Editing a nanobody against an XRE family transcriptional regulator

The target was an XRE family transcriptional regulator from Bacillales: MIRSNLKAIADEAGISISRLSAEINHGKETVRKMYNDDMERYPRELLDKLCKHFNCEPGDLIKFEKDE

The starting nanobody (both chains numbered sequentially, not by an antibody scheme): EVQLVESGGGVVQPGGSLRLSCAASGFALSTYTMYWYRQAAGIERELIASILTDGSAFYVDSVKGRFTISRDNSENTMYLQMNSLRAEDTGLYYCARLRIPSGSGEPSPGFRFYYWGQGTLVTVSS

Predicted structure:
Amino acid sequence: MIRSNLKAIADEAGISISRLSAEINHGKETVRKMYNDDMERYPRELLDKLCKHFNCEPGDLIKFEKDE
Amino acid sequence: EVQLVESGGGVVQPGGSLRLSCAASGFALSTYTMYWYRQAAGIERELIASILTDGSAFYVDSVKGRFTISRDNSENTMYLQMNSLRAEDTGLYYCARLRIPSGSGEPSPGFRFYYWGQGTLVTVSS
């Protein structure tokens, strides 16, 4: 299953959902859904903004976890 | 090698001012979001200010109007101008750049998400 890693990243940085939404200029509710791993579709634009902000790859933001 | 070196801390009276510097080497600091954190004794590090690549600045409410983050790209140095200092501003101040190692699979605490300097101590006392 694909899981969001955004909560771990944001918590380590000490950045709230509201702060992150403002810093990347992306809708707060969308950022909140990704933070809570409650997102069915990952917008390309959101992933791009987060990768630029955190200087990372998409595979750092979303992970494939095997069902074992 | 990425390095961040904070300086400019010291002892100051309430109402005083200090300017902190964060000298970066190994990267162009204008190409990353940069952060200032502070840590008082017995408290977790607090994110207090950030400056984006486009120069936009963000602050925590407790420092808005008193602190100003800026950068000088020709010196590869970020600054934190601190005015109207209060006793509760006492702490160790760190600058940071975000870093997530490519291909790691799992984030871990500490340096996997940030490069940190050693910190510079600010003491506000009468």

All structures and outcomes here came from comparing computed predictions, and none was measured.

L52Y/F113Y was predicted to weaken binding to the target. In the starting design, which served as the first parent, binder L52 in CDR2 rested against target E23, and binder F113 in CDR3 lay on target I9 and E12. The edited nanobody could not be placed reliably, so its contacts were unknown. Extra bulk at 52 or a hydroxyl beside a nonpolar contact at 113 may have been unwelcome.

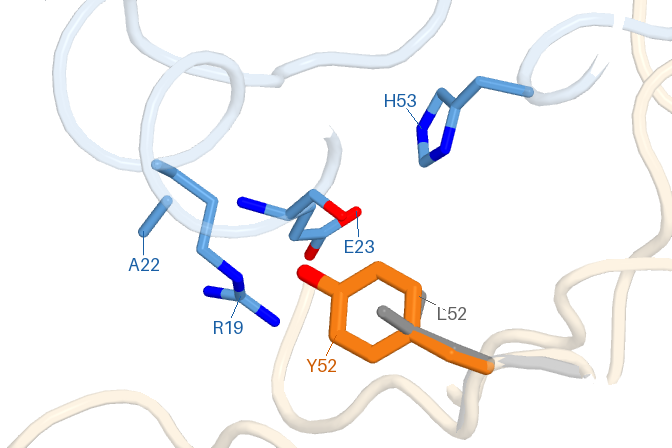
L52Y overlaid on the parent's pose, with the old side chain in gray, the new one in orange, and target R19, A22, E23 and H53 in blue. Only one of the repeated predictions is pictured each time, with dashes for its possible hydrogen bonds; the text follows the consensus of the predictions, so the two can differ.

The model estimated that Y32L/L52Y diminished binding. Binder Y32, in CDR1, had both touched and hydrogen-bonded to target N55, and leucine offered neither a ring nor a hydroxyl. No dependable complex emerged. Both designs containing L52Y had now fallen behind, which cast suspicion on a larger residue beside target E23, though each carried a second plausible cause.

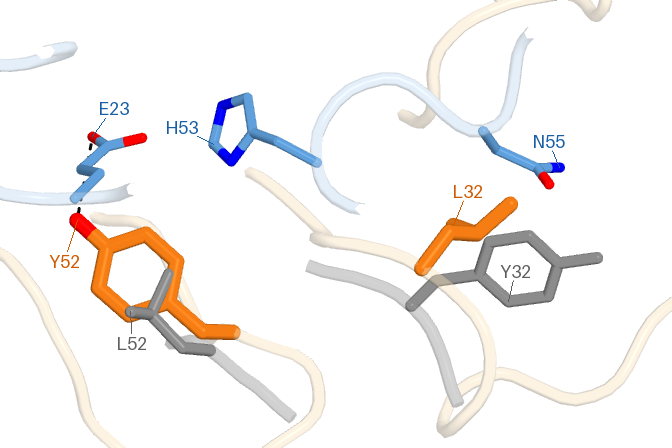
Y32L/L52Y with target E23, H53 and N55.

With I100N/P101W/F113V, all in CDR3, the predicted affinity fell. Binder I100 had sat against target I9, C56 and D60, while binder P101 only grazed target D60. The new binding mode was uncertain. Making 100 polar and shrinking 113 probably stripped nonpolar cover from target I9, which both residues had touched, and replacing proline may also have reshaped the loop.

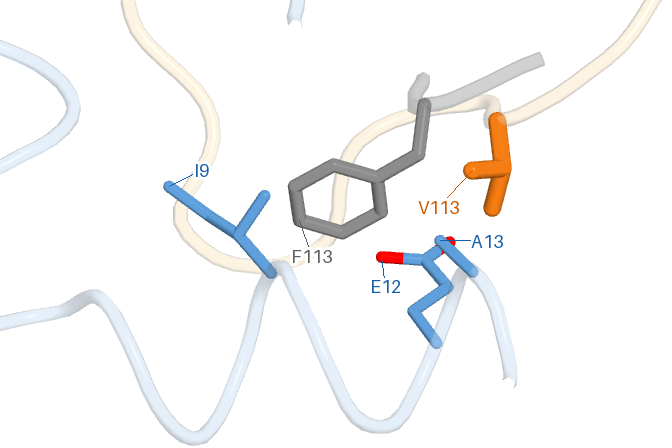
F113V with target I9, E12 and A13.

S50H/R99W weakened the modelled binding. The small hydroxyl side chain of binder S50, in CDR2, had occupied a site that hydrogen-bonded to both target R19 and E23, whereas binder R99 in CDR3 had no consistent target contact. The prediction did not settle on an arrangement. A histidine ring may have been too large for the serine's place, although an indirect effect of the tryptophan was also possible.

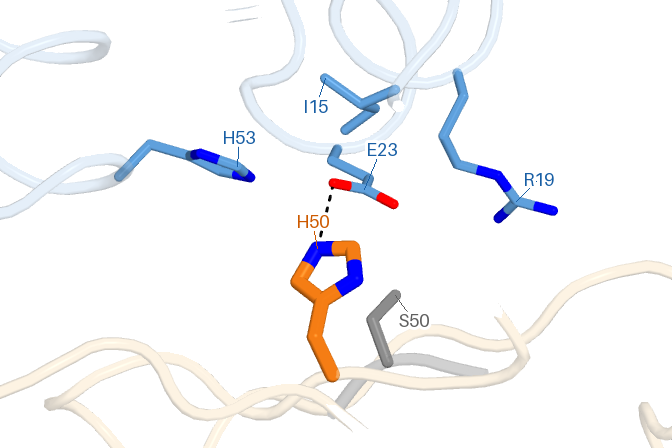
S50H with target I15, R19, E23 and H53.

The model estimated that F58M/S102L/G105D reduced binding. Binder F58 in CDR2 had lain against target A22 and E23. In CDR3, binder S102 had brushed target D60, and the backbone of binder G105 had hydrogen-bonded to target K63. With no trustworthy structure to inspect, the loss of a flat ring and the loss of glycine's backbone freedom were both reasonable suspects.

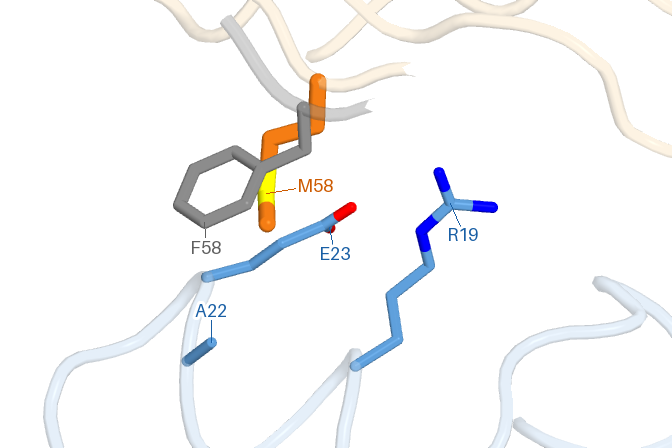
F58M with target R19, A22 and E23.

With Y35W/S104Y, the computed affinity dropped. Binder Y35 in CDR1 had done two jobs, touching target I15 and hydrogen-bonding to target E23 and H53. Binder S104 in CDR3 had no regular partner. Tryptophan is aromatic too, but it is wider and lacks the hydroxyl, so it probably could not do both jobs. The design's placement was too doubtful to check this.

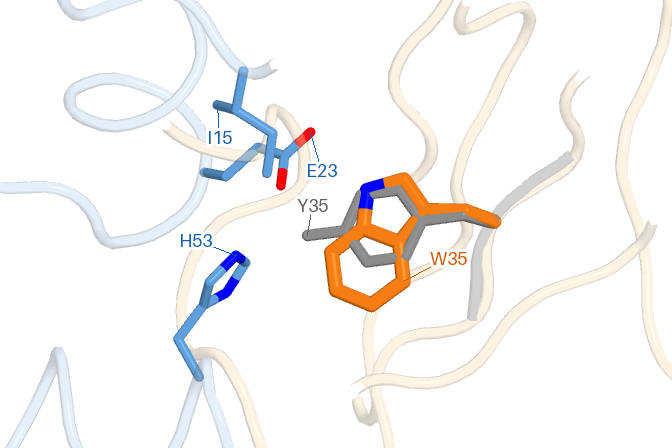
Y35W overlaid on the parent's pose, with target I15, E23 and H53.

T33K/F58Y/Y59R was predicted to weaken binding. Binder T33 in CDR1 had contacted target H53, and binder Y59 in CDR2 had just reached target R19. The edits brought long, positive side chains to sites beside a histidine and an arginine, which could have caused crowding or repulsion. No clear docking resulted, and the effect of the added hydroxyl at binder position 58 could not be separated out.

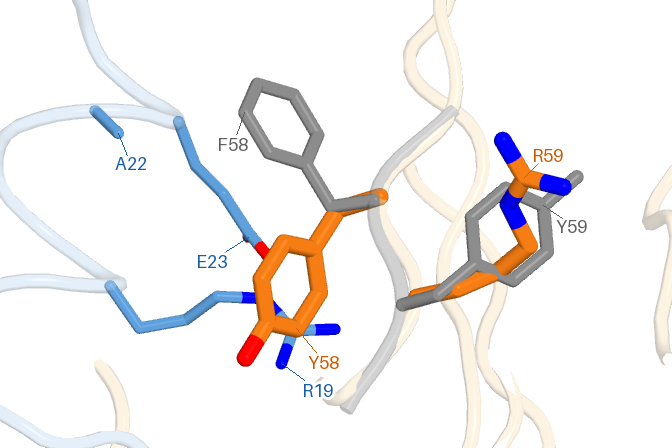
F58Y/Y59R overlaid on the parent's pose, with target R19, A22 and E23.

The model estimated that T33V/S50T boosted binding. Binder V33 kept the contact with target H53, presenting a methyl where threonine had a hydroxyl. Binder T50 preserved the hydrogen bonds to target R19 and E23 and now also pressed against that glutamate. Its extra methyl plausibly filled a little space without disturbing the polar contacts, though neither edit was tried alone. Both were carried forward in the new parent.

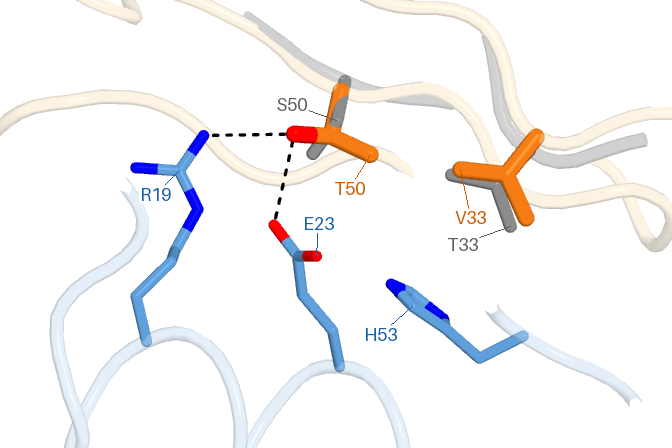
T33V/S50T with target R19, E23 and H53.

With F58N/S102T/G105R, the predicted affinity fell sharply. In this parent, binder F58 spanned target R19, A22 and E23 and made a backbone hydrogen bond to that arginine. Binder S102 only skimmed target D60, and binder G105 had no lasting contact. The design found no convincing position on the target. Replacing a broad ring with a short amide seemed the likeliest cause, since 58 had the most contact to lose.

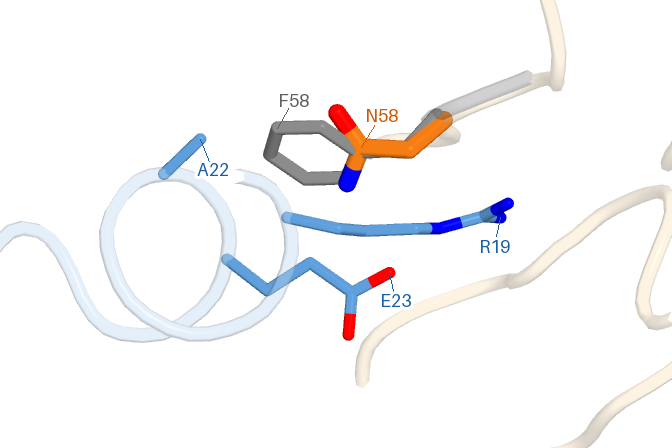
F58N with target R19, A22 and E23.

T50S/I100E weakened the predicted binding. The first edit removed the recently added methyl beside target E23. The second put a carboxylate where binder I100 had nestled among target I9, F54, C56 and D60. The resulting geometry was unreliable, but a negative charge would be expected to sit poorly in a mostly nonpolar patch edged by an aspartate.

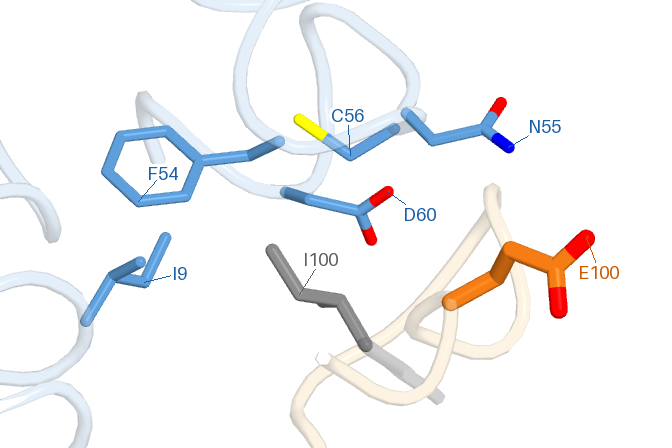
I100E with target I9, F54, C56 and D60.

The model estimated that Y32F/T50D left binding about the same. Binder F32 still touched target N55 but lost the hydrogen bond to it. Binder D50 formed a salt bridge with target R19 while lying close to the like charge of target E23. Elsewhere, new hydrogen bonds joined the backbone of binder T31 to target N55, and binder Y114 to the backbone of target A13. Binder Y35 lost its bond to target H53, and binder F58 its packing against target R19. Gains and losses may have cancelled, and the parent was kept.

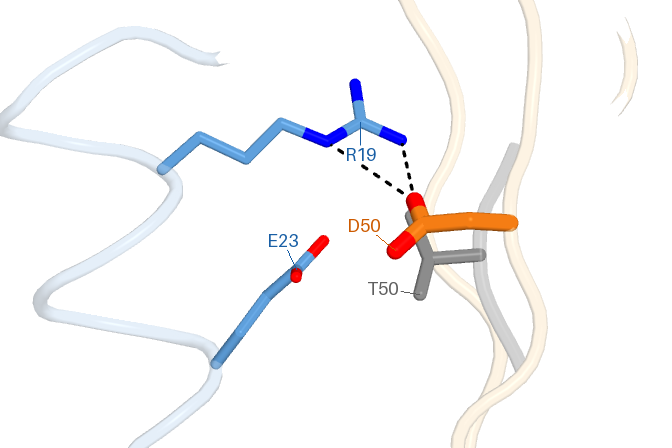
T50D with target R19 and E23.

With F58N/Y59E, the computed affinity dropped steeply. A glutamate at binder position 59 could in principle have paired with nearby target R19, but no credible complex was obtained to show that. Both designs containing F58N had suffered large losses with different accompanying edits, which supported the inference that the ring's contact with the target helix at R19, A22 and E23 mattered.

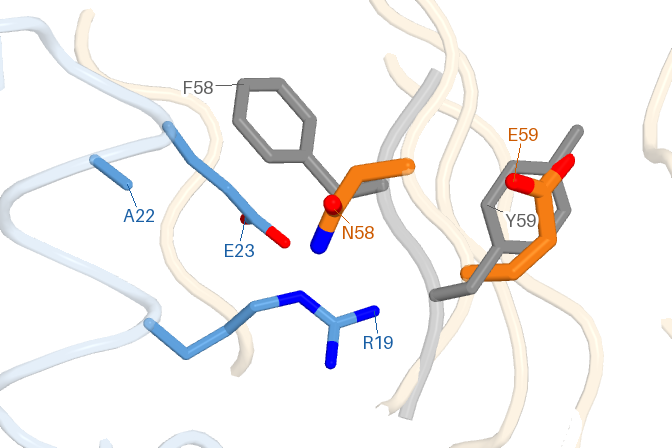
F58N/Y59E overlaid on the parent's pose, with target R19, A22 and E23.

F58L/R112K was predicted to weaken binding. Binder R112 in CDR3 had made only glancing contact with target E12, and lysine retained its charge. Leucine kept binder position 58 nonpolar, but a smaller, branched side chain may not have covered target R19, A22 and E23 as the ring did. The new contacts could not be established, so this remained a suggestion that shape mattered alongside hydrophobicity.

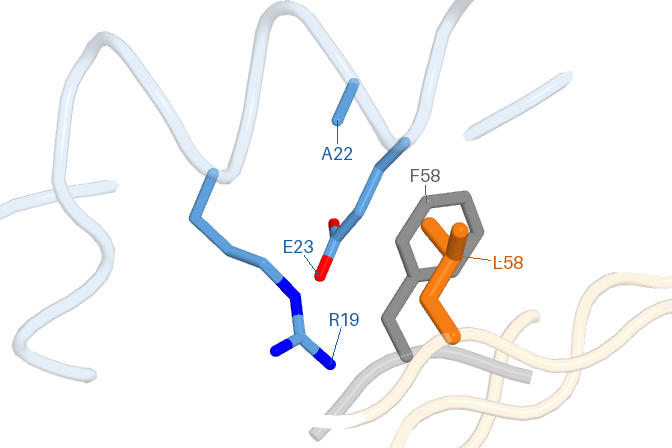
F58L with target R19, A22 and E23.

The model estimated that Y59N/F113R greatly diminished binding. Binder Y59 had been marginal to the interface, near target R19, whereas binder F113 had covered target I9 and E12. Arginine might seem a natural partner for that glutamate, but it is a poor substitute for a phenyl ring against isoleucine. That mismatch was a plausible explanation, although the design had no well-defined binding mode.

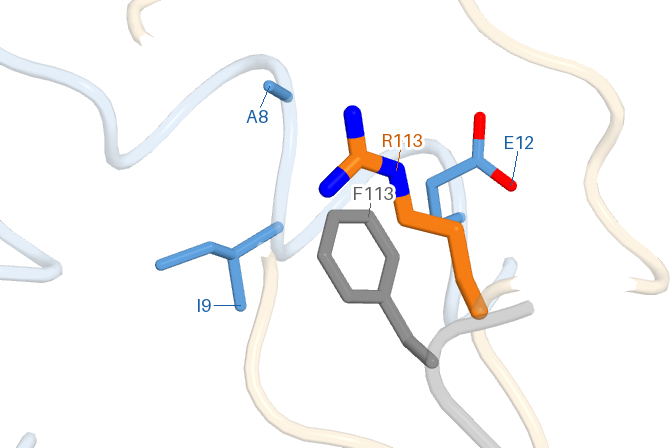
F113R with target A8, I9 and E12.

With Y35W/T50R, the predicted affinity fell a long way. In the parent, binder Y35 touched target I15 and hydrogen-bonded to target H53, while binder T50 bonded to target R19 and E23. The edited complex was left unresolved. Enlarging both residues probably overfilled this polar cluster, and the new arginine may also have been repelled by target R19.

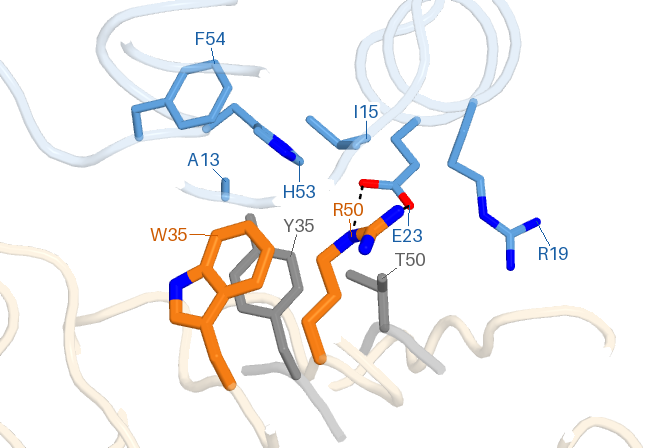
Y35W/T50R with target I15, R19, E23 and H53.

G103R/Y114I, both in CDR3, strengthened the modelled binding. The edited residues' own contacts did not explain this. Binder G103 had grazed target D60, and R103 held no steady contact. Binder Y114 had rested on target A13, and I114 only brushed target E12 and A13. The benefit may have been indirect: binder R112 gained a salt bridge with target E12, binder F113 reached target A8, and the backbone of binder T31 bonded to target N55, although binder F58 lost its packing against target R19. This design became the parent.

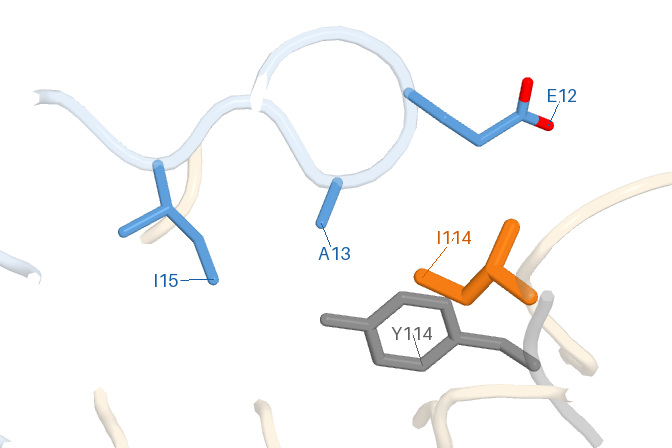
Y114I with target E12, A13 and I15.

The model estimated that S56T/L98Y/I114L greatly boosted binding. In CDR3, binder L98 had contacted only target F54, whereas Y98 reached across target I9, A13 and F54. Binder L114 settled onto target A13, which isoleucine had merely skimmed, and binder position 56 in CDR2 had no stable contact before or after. Binder Y35 regained a hydrogen bond to target E23 but left target I15, and the salt bridge from binder R112 to target E12 disappeared. Fuller coverage of the nonpolar patch probably outweighed those losses, though no single edit could be credited. All three passed into the new parent.

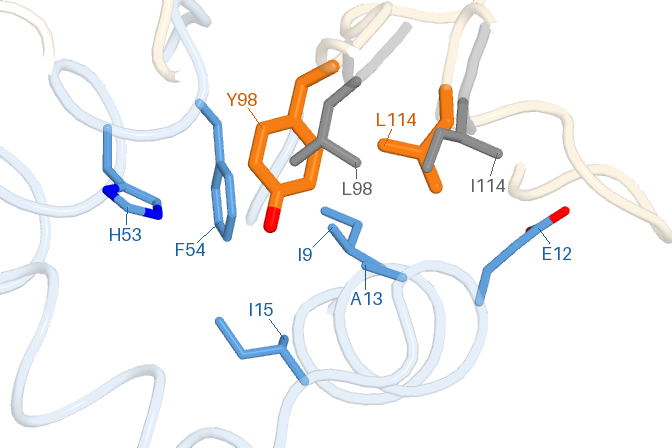
L98Y/I114L with target I9, E12, A13 and F54.

With I100Y/P101E, the predicted affinity fell. Binder Y100 still met target I9, C56 and D60 but lost the contact that isoleucine had made with target F54. Binder E101 lightly touched target N55, where proline had grazed target D60. Binder Y32 recovered its hydrogen bond to target N55, which was not enough. The ring may have fitted less closely than isoleucine, or the loop may have needed proline's rigidity, and the parent stood.

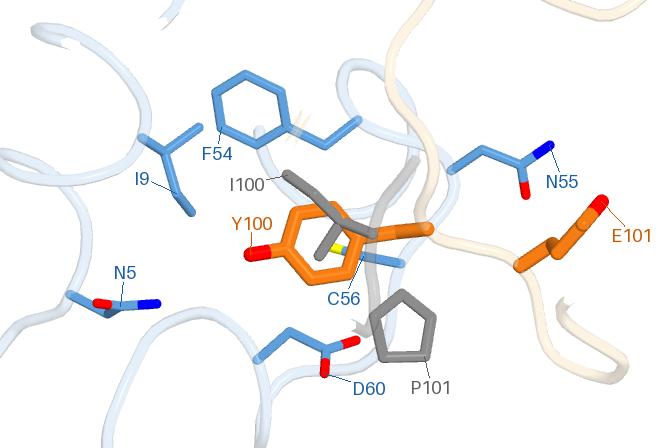
I100Y/P101E with target I9, F54, N55, C56 and D60.

The best design overall carried T33V/S50T/S56T/L98Y/G103R/Y114L. It had a confidently modelled interface and was predicted to bind far better than the starting nanobody.

Its sequence was: EVQLVESGGGVVQPGGSLRLSCAASGFALSTYVMYWYRQAAGIERELIATILTDGTAFYVDSVKGRFTISRDNSENTMYLQMNSLRAEDTGLYYCARYRIPSRSGEPSPGFRFLYWGQGTLVTVSS

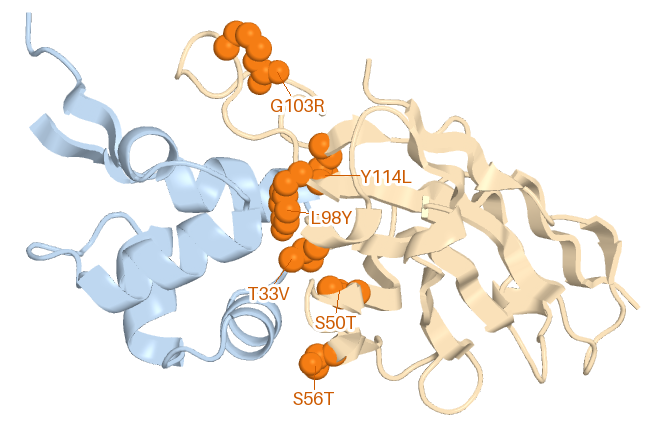
The whole final complex, with the target in pale blue, the binder in pale orange, and the side chains that differ from the start as orange spheres.

The predictions favored a binder whose CDR3 covered the largely nonpolar surface around target I9, A13 and F54. Binder Y98 spanned all three, binder I100 fitted against target I9, F54, C56 and D60, binder F113 lay over target A8, I9 and E12, and binder L114 met target A13. This pointed to aromatic side chains at 98 and 113 and aliphatic ones at 100 and 114.

Around target R19, E23 and H53, the predictions favored closely fitting hydrogen bonds, supplied by tyrosine at binder position 35 and a small residue such as threonine at 50. Nonpolar contacts flanked them: binder V33 on target H53, binder L52 on target E23, and the ring of binder F58 across target R19, A22 and E23. Two framework residues also took part but were never edited, binder Y37 at target A13 and binder L47 at target I15 and R19.

The predictions disfavored designs with bulky residues at binder position 50, tryptophan at 35, tyrosine at 52, or any of the tested replacements for F58, I100 or F113. Placing a charge near an opposite one on the target was no assurance of a gain. Because every design combined edits, these preferences were inferences, but together they favored extending nonpolar contact while keeping the polar cluster uncrowded.